# Side-chain replacements in a nanobody against a bacterial plasmid stabilization protein

The starting design is a nanobody (VHH) that sits against a mostly helical face of a bacterial plasmid stabilization system protein, chiefly through its CDR3 loop. All structures here are computer models, and the effects on binding are predicted from them, not measured.

Target sequence: MKYNVFFLSDAEEDLYEIFNYKAKNDSVIKADKLLNNIEEVCKSLSNLPNKGHIPPELECISILDYKEIHHLPYRIIYQIINNNVYIHCILDGRRDIQEILLHRLLR

Starting nanobody: EVQLVESGGGLVQPGRSLTLSCAASGFALSIYNMGWYRQAPGKQRELVAAINDGKTYYADSVKGRFTISRDNAKNSIYLQMNSLRPEDTALYYCAATRPYVPDILYWGQGTQVTVSS

Predicted starting complex, target first:
Amino acid sequence: MKYNVFFLSDAEEDLYEIFNYKAKNDSVIKADKLLNNIEEVCKSLSNLPNKGHIPPELECISILDYKEIHHLPYRIIYQIINNNVYIHCILDGRRDIQEILLHRLLR
Amino acid sequence: EVQLVESGGGLVQPGRSLTLSCAASGFALSIYNMGWYRQAPGKQRELVAAINDGKTYYADSVKGRFTISRDNAKNSIYLQMNSLRPEDTALYYCAATRPYVPDILYWGQGTQVTVSS
């Protein structure tokens, strides 16, 4: 059974921010390749939606309905509802993202 | 090395036809949204036609006269231009975009179309 994978507006903005940073500091070609790789990792959830783990920041406060996969250094936070995967966040894991993550997911 | 190369431009009389080609190298164009843009002297570049996963768009000024198509096996897109008019005179560019990035990622160098008696 295949799940549909959707990028929510916050995740779309994250992708654009990642693109712009990489394009400015490296090149458009490398930024394009980075986004292709991130999107490919996200789309792998269509076949293996449960392969992620619960983000520690959420698990410690007993919020268990989100999962996380990686394209290092990026952390990709998603939620499974019915036959759909919703990508909520794509954030640089080298940053302290706890406040951003809680603000977006628990608002 | 990503490259888009346009060809097929030229000088033609009004009412005649031309076919423009755009060959992509360094990426598979099938995963991108592709389009044709044109820029007439002294005007801003404008979208003429686009193709996205089987869906097509045409500017009102060319609708019914121009047809965009994609051949993934040749890694190319085409613009069939029928019933050409002097106002179609412009430099025509091939362009590629991707989801979640609103800016054009890749531009071709352009091919000139001149429609004149």
């Amino acid at each position: 059974m295949k799940y549909n994978v959707f990028f929510l507006s916050d995740a779309e903005e994250d992708l654009y921010e990642i693109f712009n940073y990489k394009a400015k500091n490296d090149s458009v070609i490398k930024a394009d390749k980075l986004l292709n790789n991130i999107e490919e990792v996200c789309k792998s959830l269509s076949n293996l939606p449960n392969k992620g783990h619960i983000p520690p920041e959420l698990e410690c406060i007993s919020i268990l309905d989100y999962k996380e996969i990686h394209h290092l250094p990026y952390r990709i936070i998603y939620q499974i509802i019915n036959n759909n995967v919703y990508i909520h966040c794509i954030l640089d894991g080298r940053r302290d993202i706890q406040e951003i993550l809680l603000h977006r997911l628990l608002r | 090395e990503v490259q888009l190369v346009e060809s097929g431009g030229g000088l033609v009389q009004p009412g005649r036809s031309l076919t423009l080609s755009c060959a992509a190298s360094g990426f598979a164009l099938s995963i991108y949204n592709m389009g044709w843009y044109r820029q007439a002297p002294g005007k801003q570049r404008e979208l003429v036609a686009a193709i996205n996963d089987g869906k097509t768009y045409y500017a009102d000024s060319v609708k019914g006269r121009f047809t965009i198509s994609r051949d993934n096996a040749k890694n190319s897109i085409y613009l069939q231009m029928n019933s050409l008019r002097p106002e179609d005179t412009a430099l025509y560019y091939c362009a590629a975009t991707r989801p979640y990035v609103p800016d054009i990622l890749y531009w071709g160098q352009g091919t000139q179309v001149t429609v004149s008696s």

Residues are numbered sequentially along each chain, not by an antibody scheme. In CDR3, Arg98 forms salt bridges with the target's Asp32 and Glu39, while Tyr100, Val101, Pro102 and Leu105 cover a largely nonpolar surface that includes target Phe7, Leu15, Tyr16 and Phe19. The binder's Tyr32 and Tyr106 both hydrogen-bond to target Asp32, and its framework Val2 rests against target Ile29. Every replacement below is in the binder, and each variant is compared with its parent, the best design up to that point.

1. What does p.Ile31Ser/p.Lys55Gly/p.Tyr100Thr do? Ile31 in CDR1 grazes target Asn36, Lys55 in CDR2 has no steady contact, and Tyr100 lies against target Phe7, Glu12 and Leu15. The modelled interaction gets stronger, and this variant becomes the parent. Ser31 hydrogen-bonds to Asn36, while Thr100 keeps Phe7 and hydrogen-bonds to target Glu39. The pose also shifts: binder Val2, Val101 and Asp103 gain contact with target Val28, Leu15 and Tyr16, respectively, while binder Val101 and Leu105 leave Phe19 and Pro102 leaves Tyr16. Smaller, hydroxyl-bearing side chains may seat the loops better, but no single replacement can take the credit.

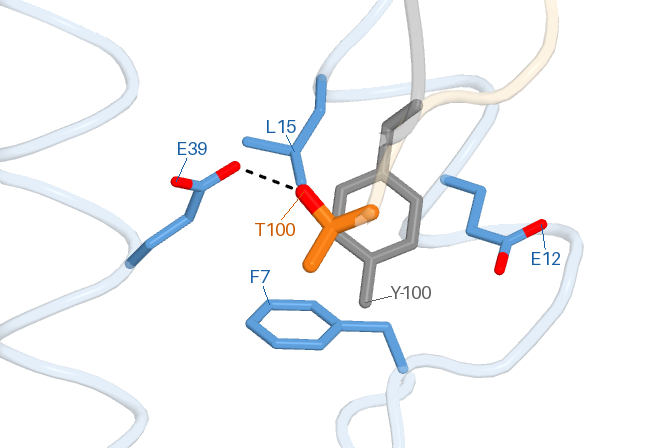
The p.Tyr100Thr site, with the old side chain gray, the new one orange, and target Phe7, Glu12, Leu15 and Glu39 blue. The close-ups each come from a single predicted structure, whose polar contacts are dashed; some don't hold up in repeat predictions, and the text doesn't count them.

2. Asp103 in CDR3 now leans on target Tyr16, so what happens when p.Asp103Lys reverses its charge? The result is a predicted gain, and the replacement is carried forward. Lys103 keeps the Tyr16 contact and adds a salt bridge to target Glu13. Lysine probably suits this spot because its carbon chain can lie along the ring while its amine reaches the acid.

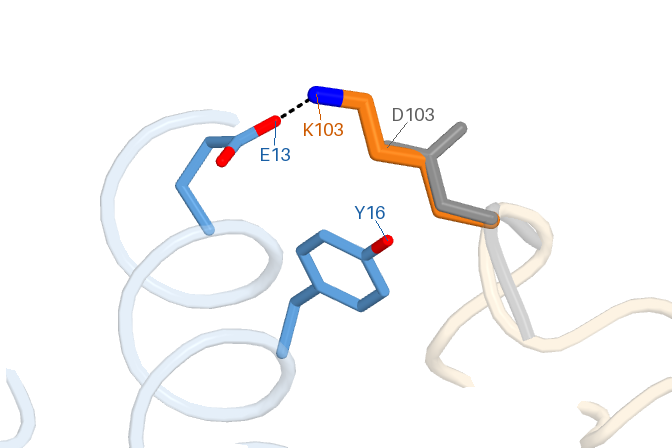
The p.Asp103Lys site with target Glu13 and Tyr16.

3. How does p.Phe27Arg fare, given that this CDR1 ring only brushes target Val28, Ile29 and Asp32? The variant is far less likely to bind, by the model, and is set aside. It has no reliable pose, so its contacts are unknown. The phenylalanine may matter more for shaping CDR1 than for touching the target.

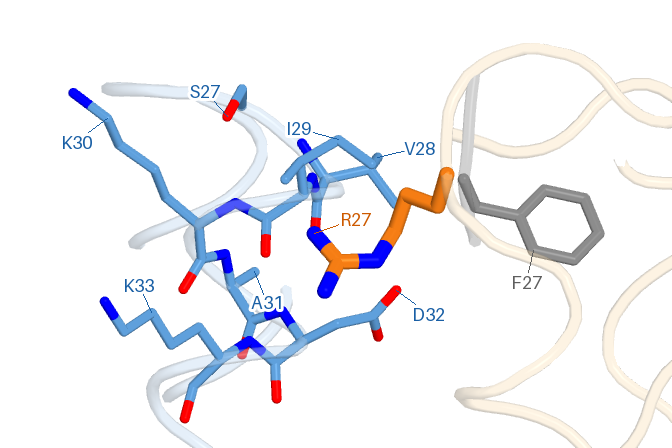
The p.Phe27Arg variant laid onto the parent's pose, beside target residues Ser27 through Lys33.

4. Ser31 hydrogen-bonds to target Asn36; what follows from p.Ser31Lys? A large predicted loss follows, and serine stays. The model cannot place this variant with confidence. A long lysine may overshoot Asn36 and bring positive charge too close to target Lys33.

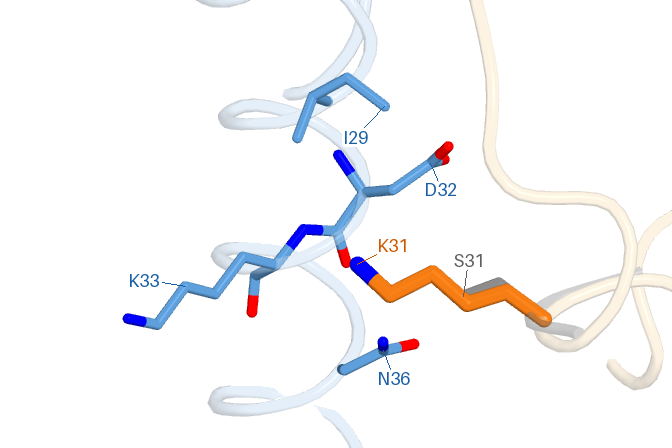
The p.Ser31Lys variant on the parent's pose, with target Ile29, Asp32, Lys33 and Asn36.

5. What about p.Tyr106Asp, at a CDR3 position that in the parent only skims target Phe19 and Val28? It is computed to be strongly unfavorable, so tyrosine is kept. No dependable arrangement emerges. A carboxylate may be a poor neighbor for these nonpolar residues, or the ring may support the loop.

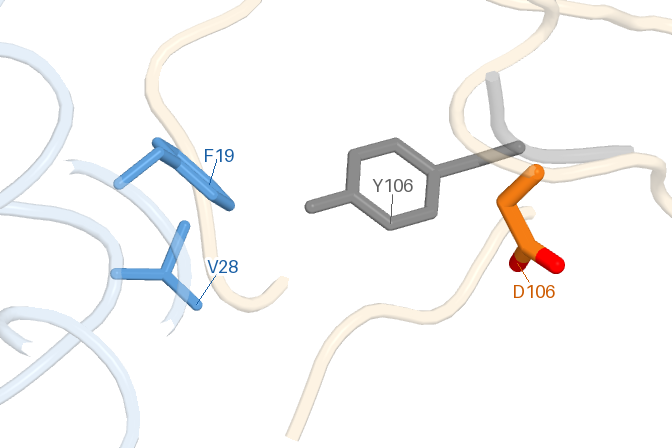
The p.Tyr106Asp variant on the parent's pose, with target Phe19 and Val28.

6. Thr100 touches target Phe7 and Glu39 and hydrogen-bonds to the latter, so how does p.Thr100Ile compare? This variant is more likely to bind, by the model, and becomes the parent. Ile100 lacks the hydrogen bond but still nestles against both residues. It keeps threonine's branched shape and adds nonpolar surface, which plausibly fits the Phe7 ring and the carbon stem of Glu39 well enough to outweigh the lost bond.

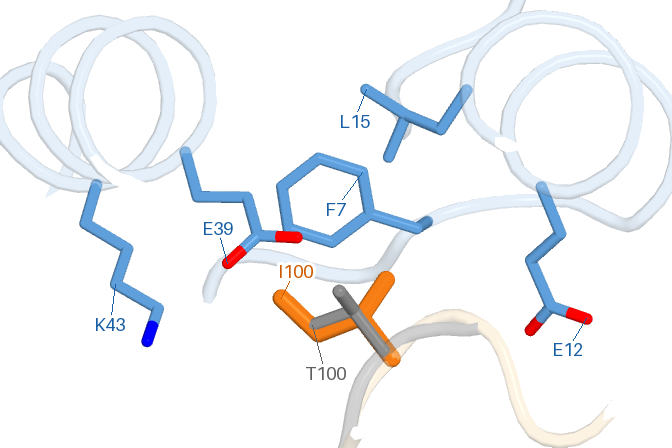
The p.Thr100Ile site with target Phe7, Glu12, Leu15, Glu39 and Lys43.

7. Arg98 pairs with target Asp32 and Glu39, hydrogen-bonds to Asn36 and lies along Leu35. What does p.Arg98Ile do? The modelled interaction gets much weaker, and the parent stands. The variant's placement is uncertain, but a short hydrocarbon cannot form salt bridges or hydrogen bonds, and it probably leaves both acids without a positive partner.

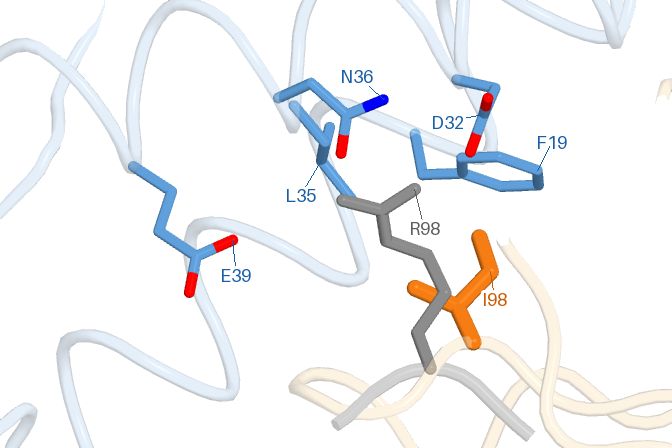
The p.Arg98Ile site with target Phe19, Asp32, Leu35, Asn36 and Glu39.

8. With Ile100 in place, what is the effect of p.Lys103Asp, where lysine pairs with target Glu13 and rests on Tyr16? It brings a large predicted loss, and lysine is retained. There is no trustworthy pose, though repulsion from Glu13 would agree with variant 2. An earlier parent did dock with Asp103, and the contacts do not explain why the penalty is so steep here.

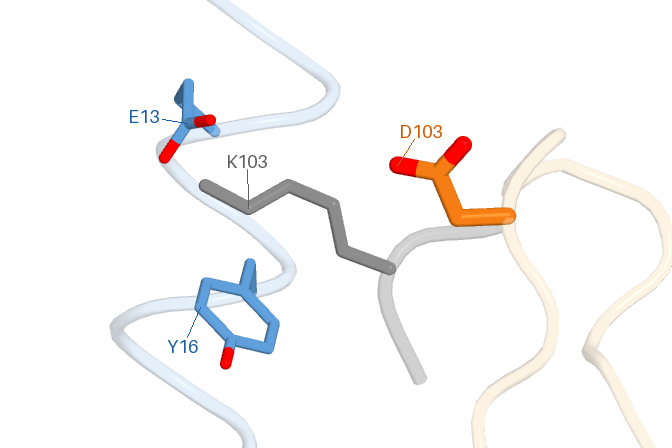
The p.Lys103Asp variant on the parent's pose, with target Glu13 and Tyr16.

9. How does a more aromatic CDR3, p.Arg98Phe/p.Ile100Tyr/p.Ile104Phe, behave? In the parent, Arg98 bridges target Asp32 and Glu39, Ile100 meets Phe7 and Glu39, and Ile104 sits against Tyr16 and Phe19. The combination is computed to be highly unfavorable and is dropped. The model finds no convincing fit. Lost charge and added bulk are both plausible causes, and this variant cannot separate them.

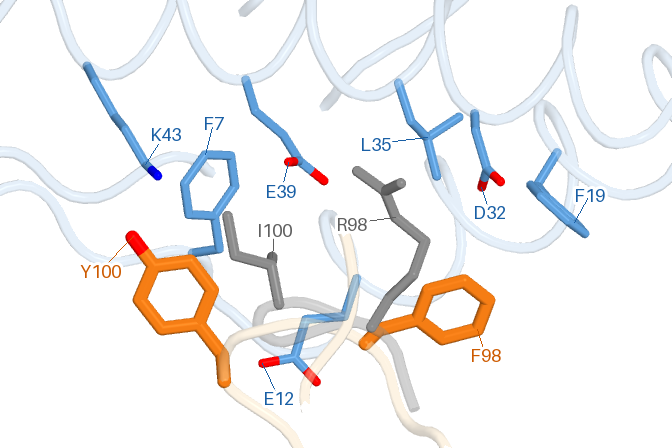
The p.Arg98Phe/p.Ile100Tyr sites on the parent's pose, with target residues including Phe7, Asp32, Leu35 and Glu39.

10. What comes of p.Gly26Arg/p.Arg98Asn/p.Ile100Val? Gly26 in CDR1 lightly touches target Val28 and Ile29, Arg98 holds the two acids, and Ile100 adjoins Phe7 and Glu39. By the model, binding becomes far less likely, so none of these is kept. The pose is unresolved. Removing Arg98 could be enough to explain this, leaving the effects of Arg26 and Val100 unknown.

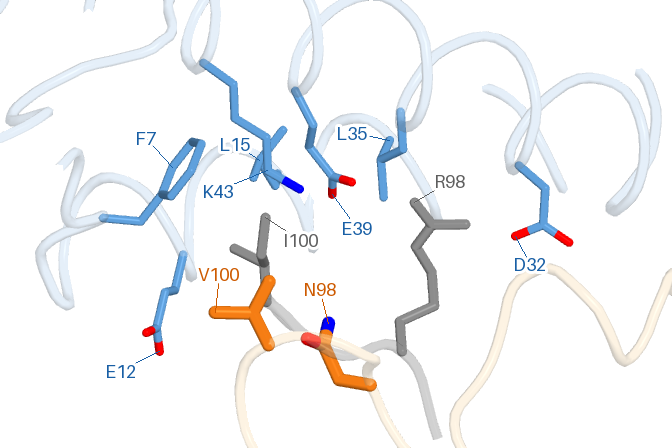
The p.Arg98Asn/p.Ile100Val sites on the parent's pose, with target residues including Phe7, Asp32, Leu35 and Glu39.

11. And p.Tyr32His/p.Arg98Tyr/p.Ile104Val? The binder's Tyr32, in CDR1, touches and hydrogen-bonds to the target's Asp32, which also pairs with Arg98, while Ile104 covers target Tyr16 and Phe19. The predicted loss is large, and the parent is unchanged. No reliable contacts can be read. Altering two partners of Asp32 at once may be costly, though the smaller valine could also contribute.

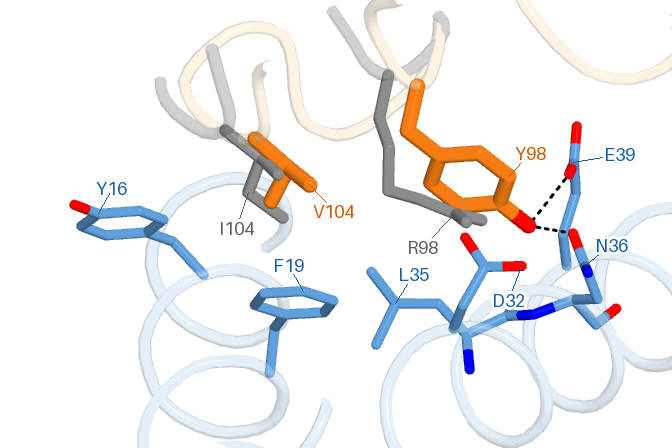
The p.Arg98Tyr/p.Ile104Val sites with target Tyr16, Phe19, Asp32, Leu35, Asn36 and Glu39.

12. Ile100 fits against target Phe7 and Glu39; what does the larger side chain of p.Ile100Phe do there? The modelled interaction gets far weaker, and isoleucine remains. No settled pose results. A flat ring may suit this seating of the loop less well than a compact, branched chain. The starting design does accommodate Tyr100, but in a different pose.

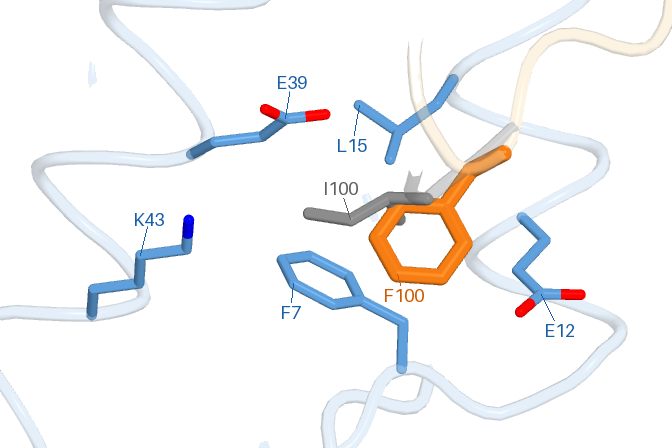
The p.Ile100Phe site with target Phe7, Glu12, Leu15, Glu39 and Lys43.

13. What happens with p.Arg98Asn alone, which puts a polar amide where arginine meets target Asp32, Leu35, Asn36 and Glu39? It is computed to be very unfavorable and is not adopted. The model offers no firm placement. Asparagine can hydrogen-bond but presumably lacks the charge and reach needed here, so this replacement could by itself account for variant 10.

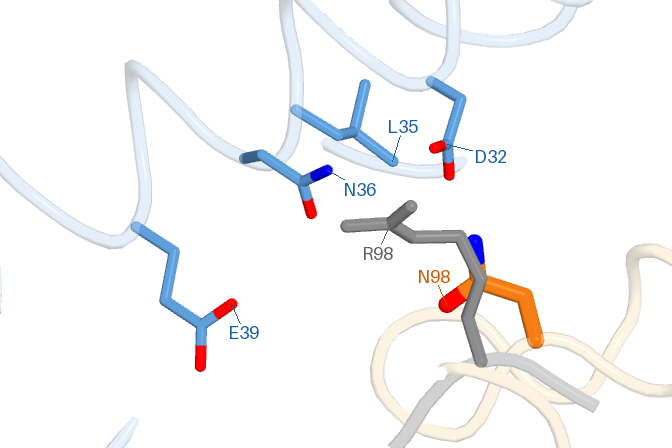
The p.Arg98Asn site with target Asp32, Leu35, Asn36 and Glu39.

14. Phe27 makes glancing contact with target Val28, Ile29 and Asp32, so what does the added hydroxyl of p.Phe27Tyr change? The variant is less likely to bind, by the model, and phenylalanine stays. Tyr27 still grazes Ile29 and Asp32 but no longer Val28. The loss is milder than with arginine, suggesting that the ring is useful, although such faint contacts explain little.

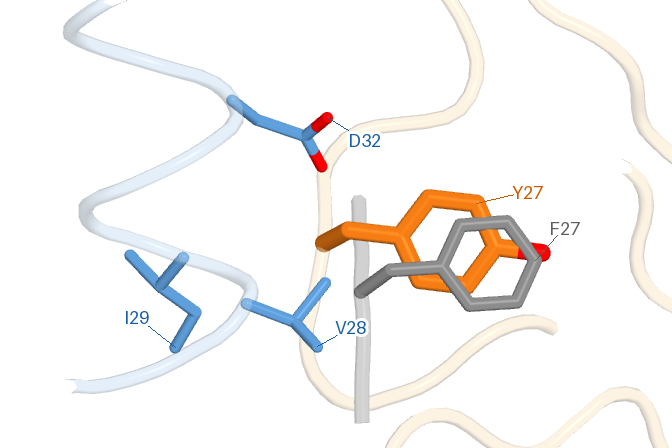
The p.Phe27Tyr site with target Val28, Ile29 and Asp32.

15. What is the effect of p.Tyr32Gly, where the binder's tyrosine leans on target Asp32 and hydrogen-bonds to it? The result is a large predicted loss, so the parent is kept. Gly32 makes no steady contact, binder Ser31 loses its bond to target Asn36, and binder Val2 leaves target Val28. Binder Tyr106 now touches and hydrogen-bonds to Asp32, apparently without compensating. Tyr32 probably helps position its neighbors as well as making its own contact.

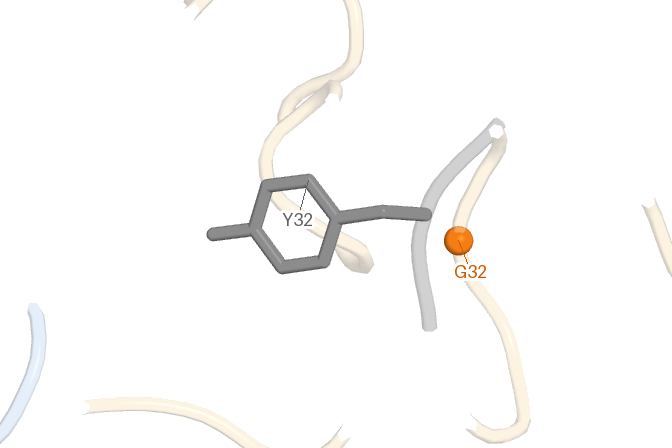
The p.Tyr32Gly site, with the parent laid onto the variant's pose.

16. Val101 in CDR3 lies against target Leu15 and Tyr16; how does that surface receive p.Val101Trp? The modelled interaction gets much weaker, and valine is retained. With no dependable pose to inspect, crowding is a reasonable guess: tryptophan's double ring may not fit between the loop and the helix.

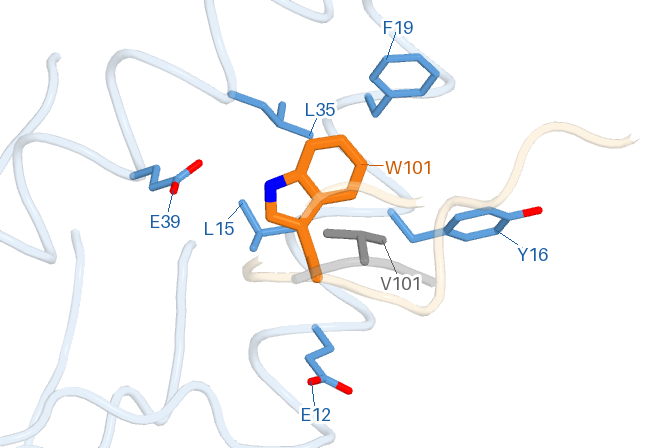
The p.Val101Trp site with target residues including Leu15, Tyr16, Phe19 and Leu35.

17. How does the longer amide of p.Arg98Gln fare among arginine's target partners Asp32, Leu35, Asn36 and Glu39? This variant is far less likely to bind, by the model, and arginine stays. Its position on the target is uncertain. Glutamine reaches farther than asparagine but is still neutral and shorter than arginine, which again points to a need for charge, length or both.

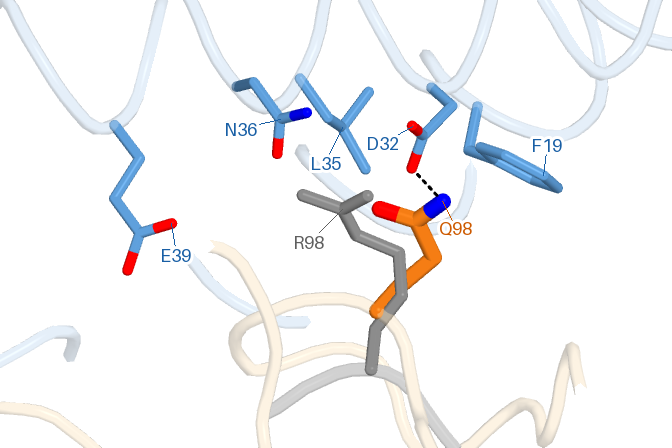
The p.Arg98Gln site with target Phe19, Asp32, Leu35, Asn36 and Glu39.

The best design overall is variant 6, which carries p.Ile31Ser/p.Lys55Gly/p.Tyr100Ile/p.Asp103Lys relative to the start. It shows a large predicted gain over the starting design, and its interface is modelled with confidence.

Final nanobody: EVQLVESGGGLVQPGRSLTLSCAASGFALSSYNMGWYRQAPGKQRELVAAINDGGTYYADSVKGRFTISRDNAKNSIYLQMNSLRPEDTALYYCAATRPIVPKILYWGQGTQVTVSS

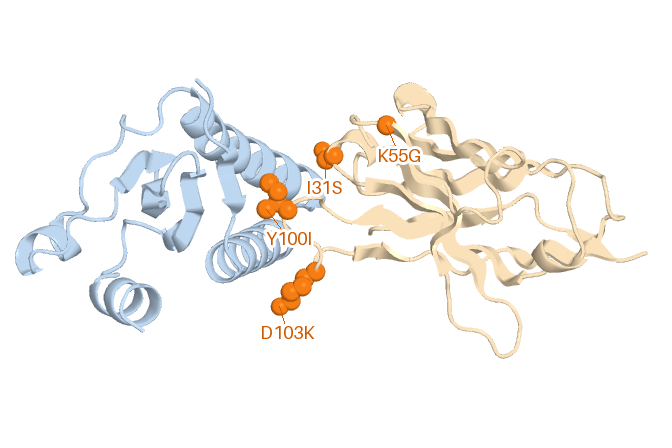
The whole final complex, with the target pale blue, the binder pale orange, and the side chains that differ from the start as orange spheres.

The predictions favor a binder that meets this target's acids with long, positive side chains: Arg98 for Asp32 and Glu39, and Lys103 for Glu13. Alongside these they favor compact nonpolar residues, with Ile100 against target Phe7 and Val101 against Leu15 and Tyr16. Binder Ile104 covers target Tyr16 and Phe19, though it is never varied alone. In CDR1, the preferred arrangement has a small, polar Ser31 bonding to target Asn36 and Tyr32 bonding to target Asp32. The binder's Phe27 and Tyr106 are worth keeping despite their light contacts. The predictions argue against neutral residues at binder position 98, an acid at 103 or 106, a positive charge at 27 or 31, glycine at 32, and bulky rings at 100 or 101.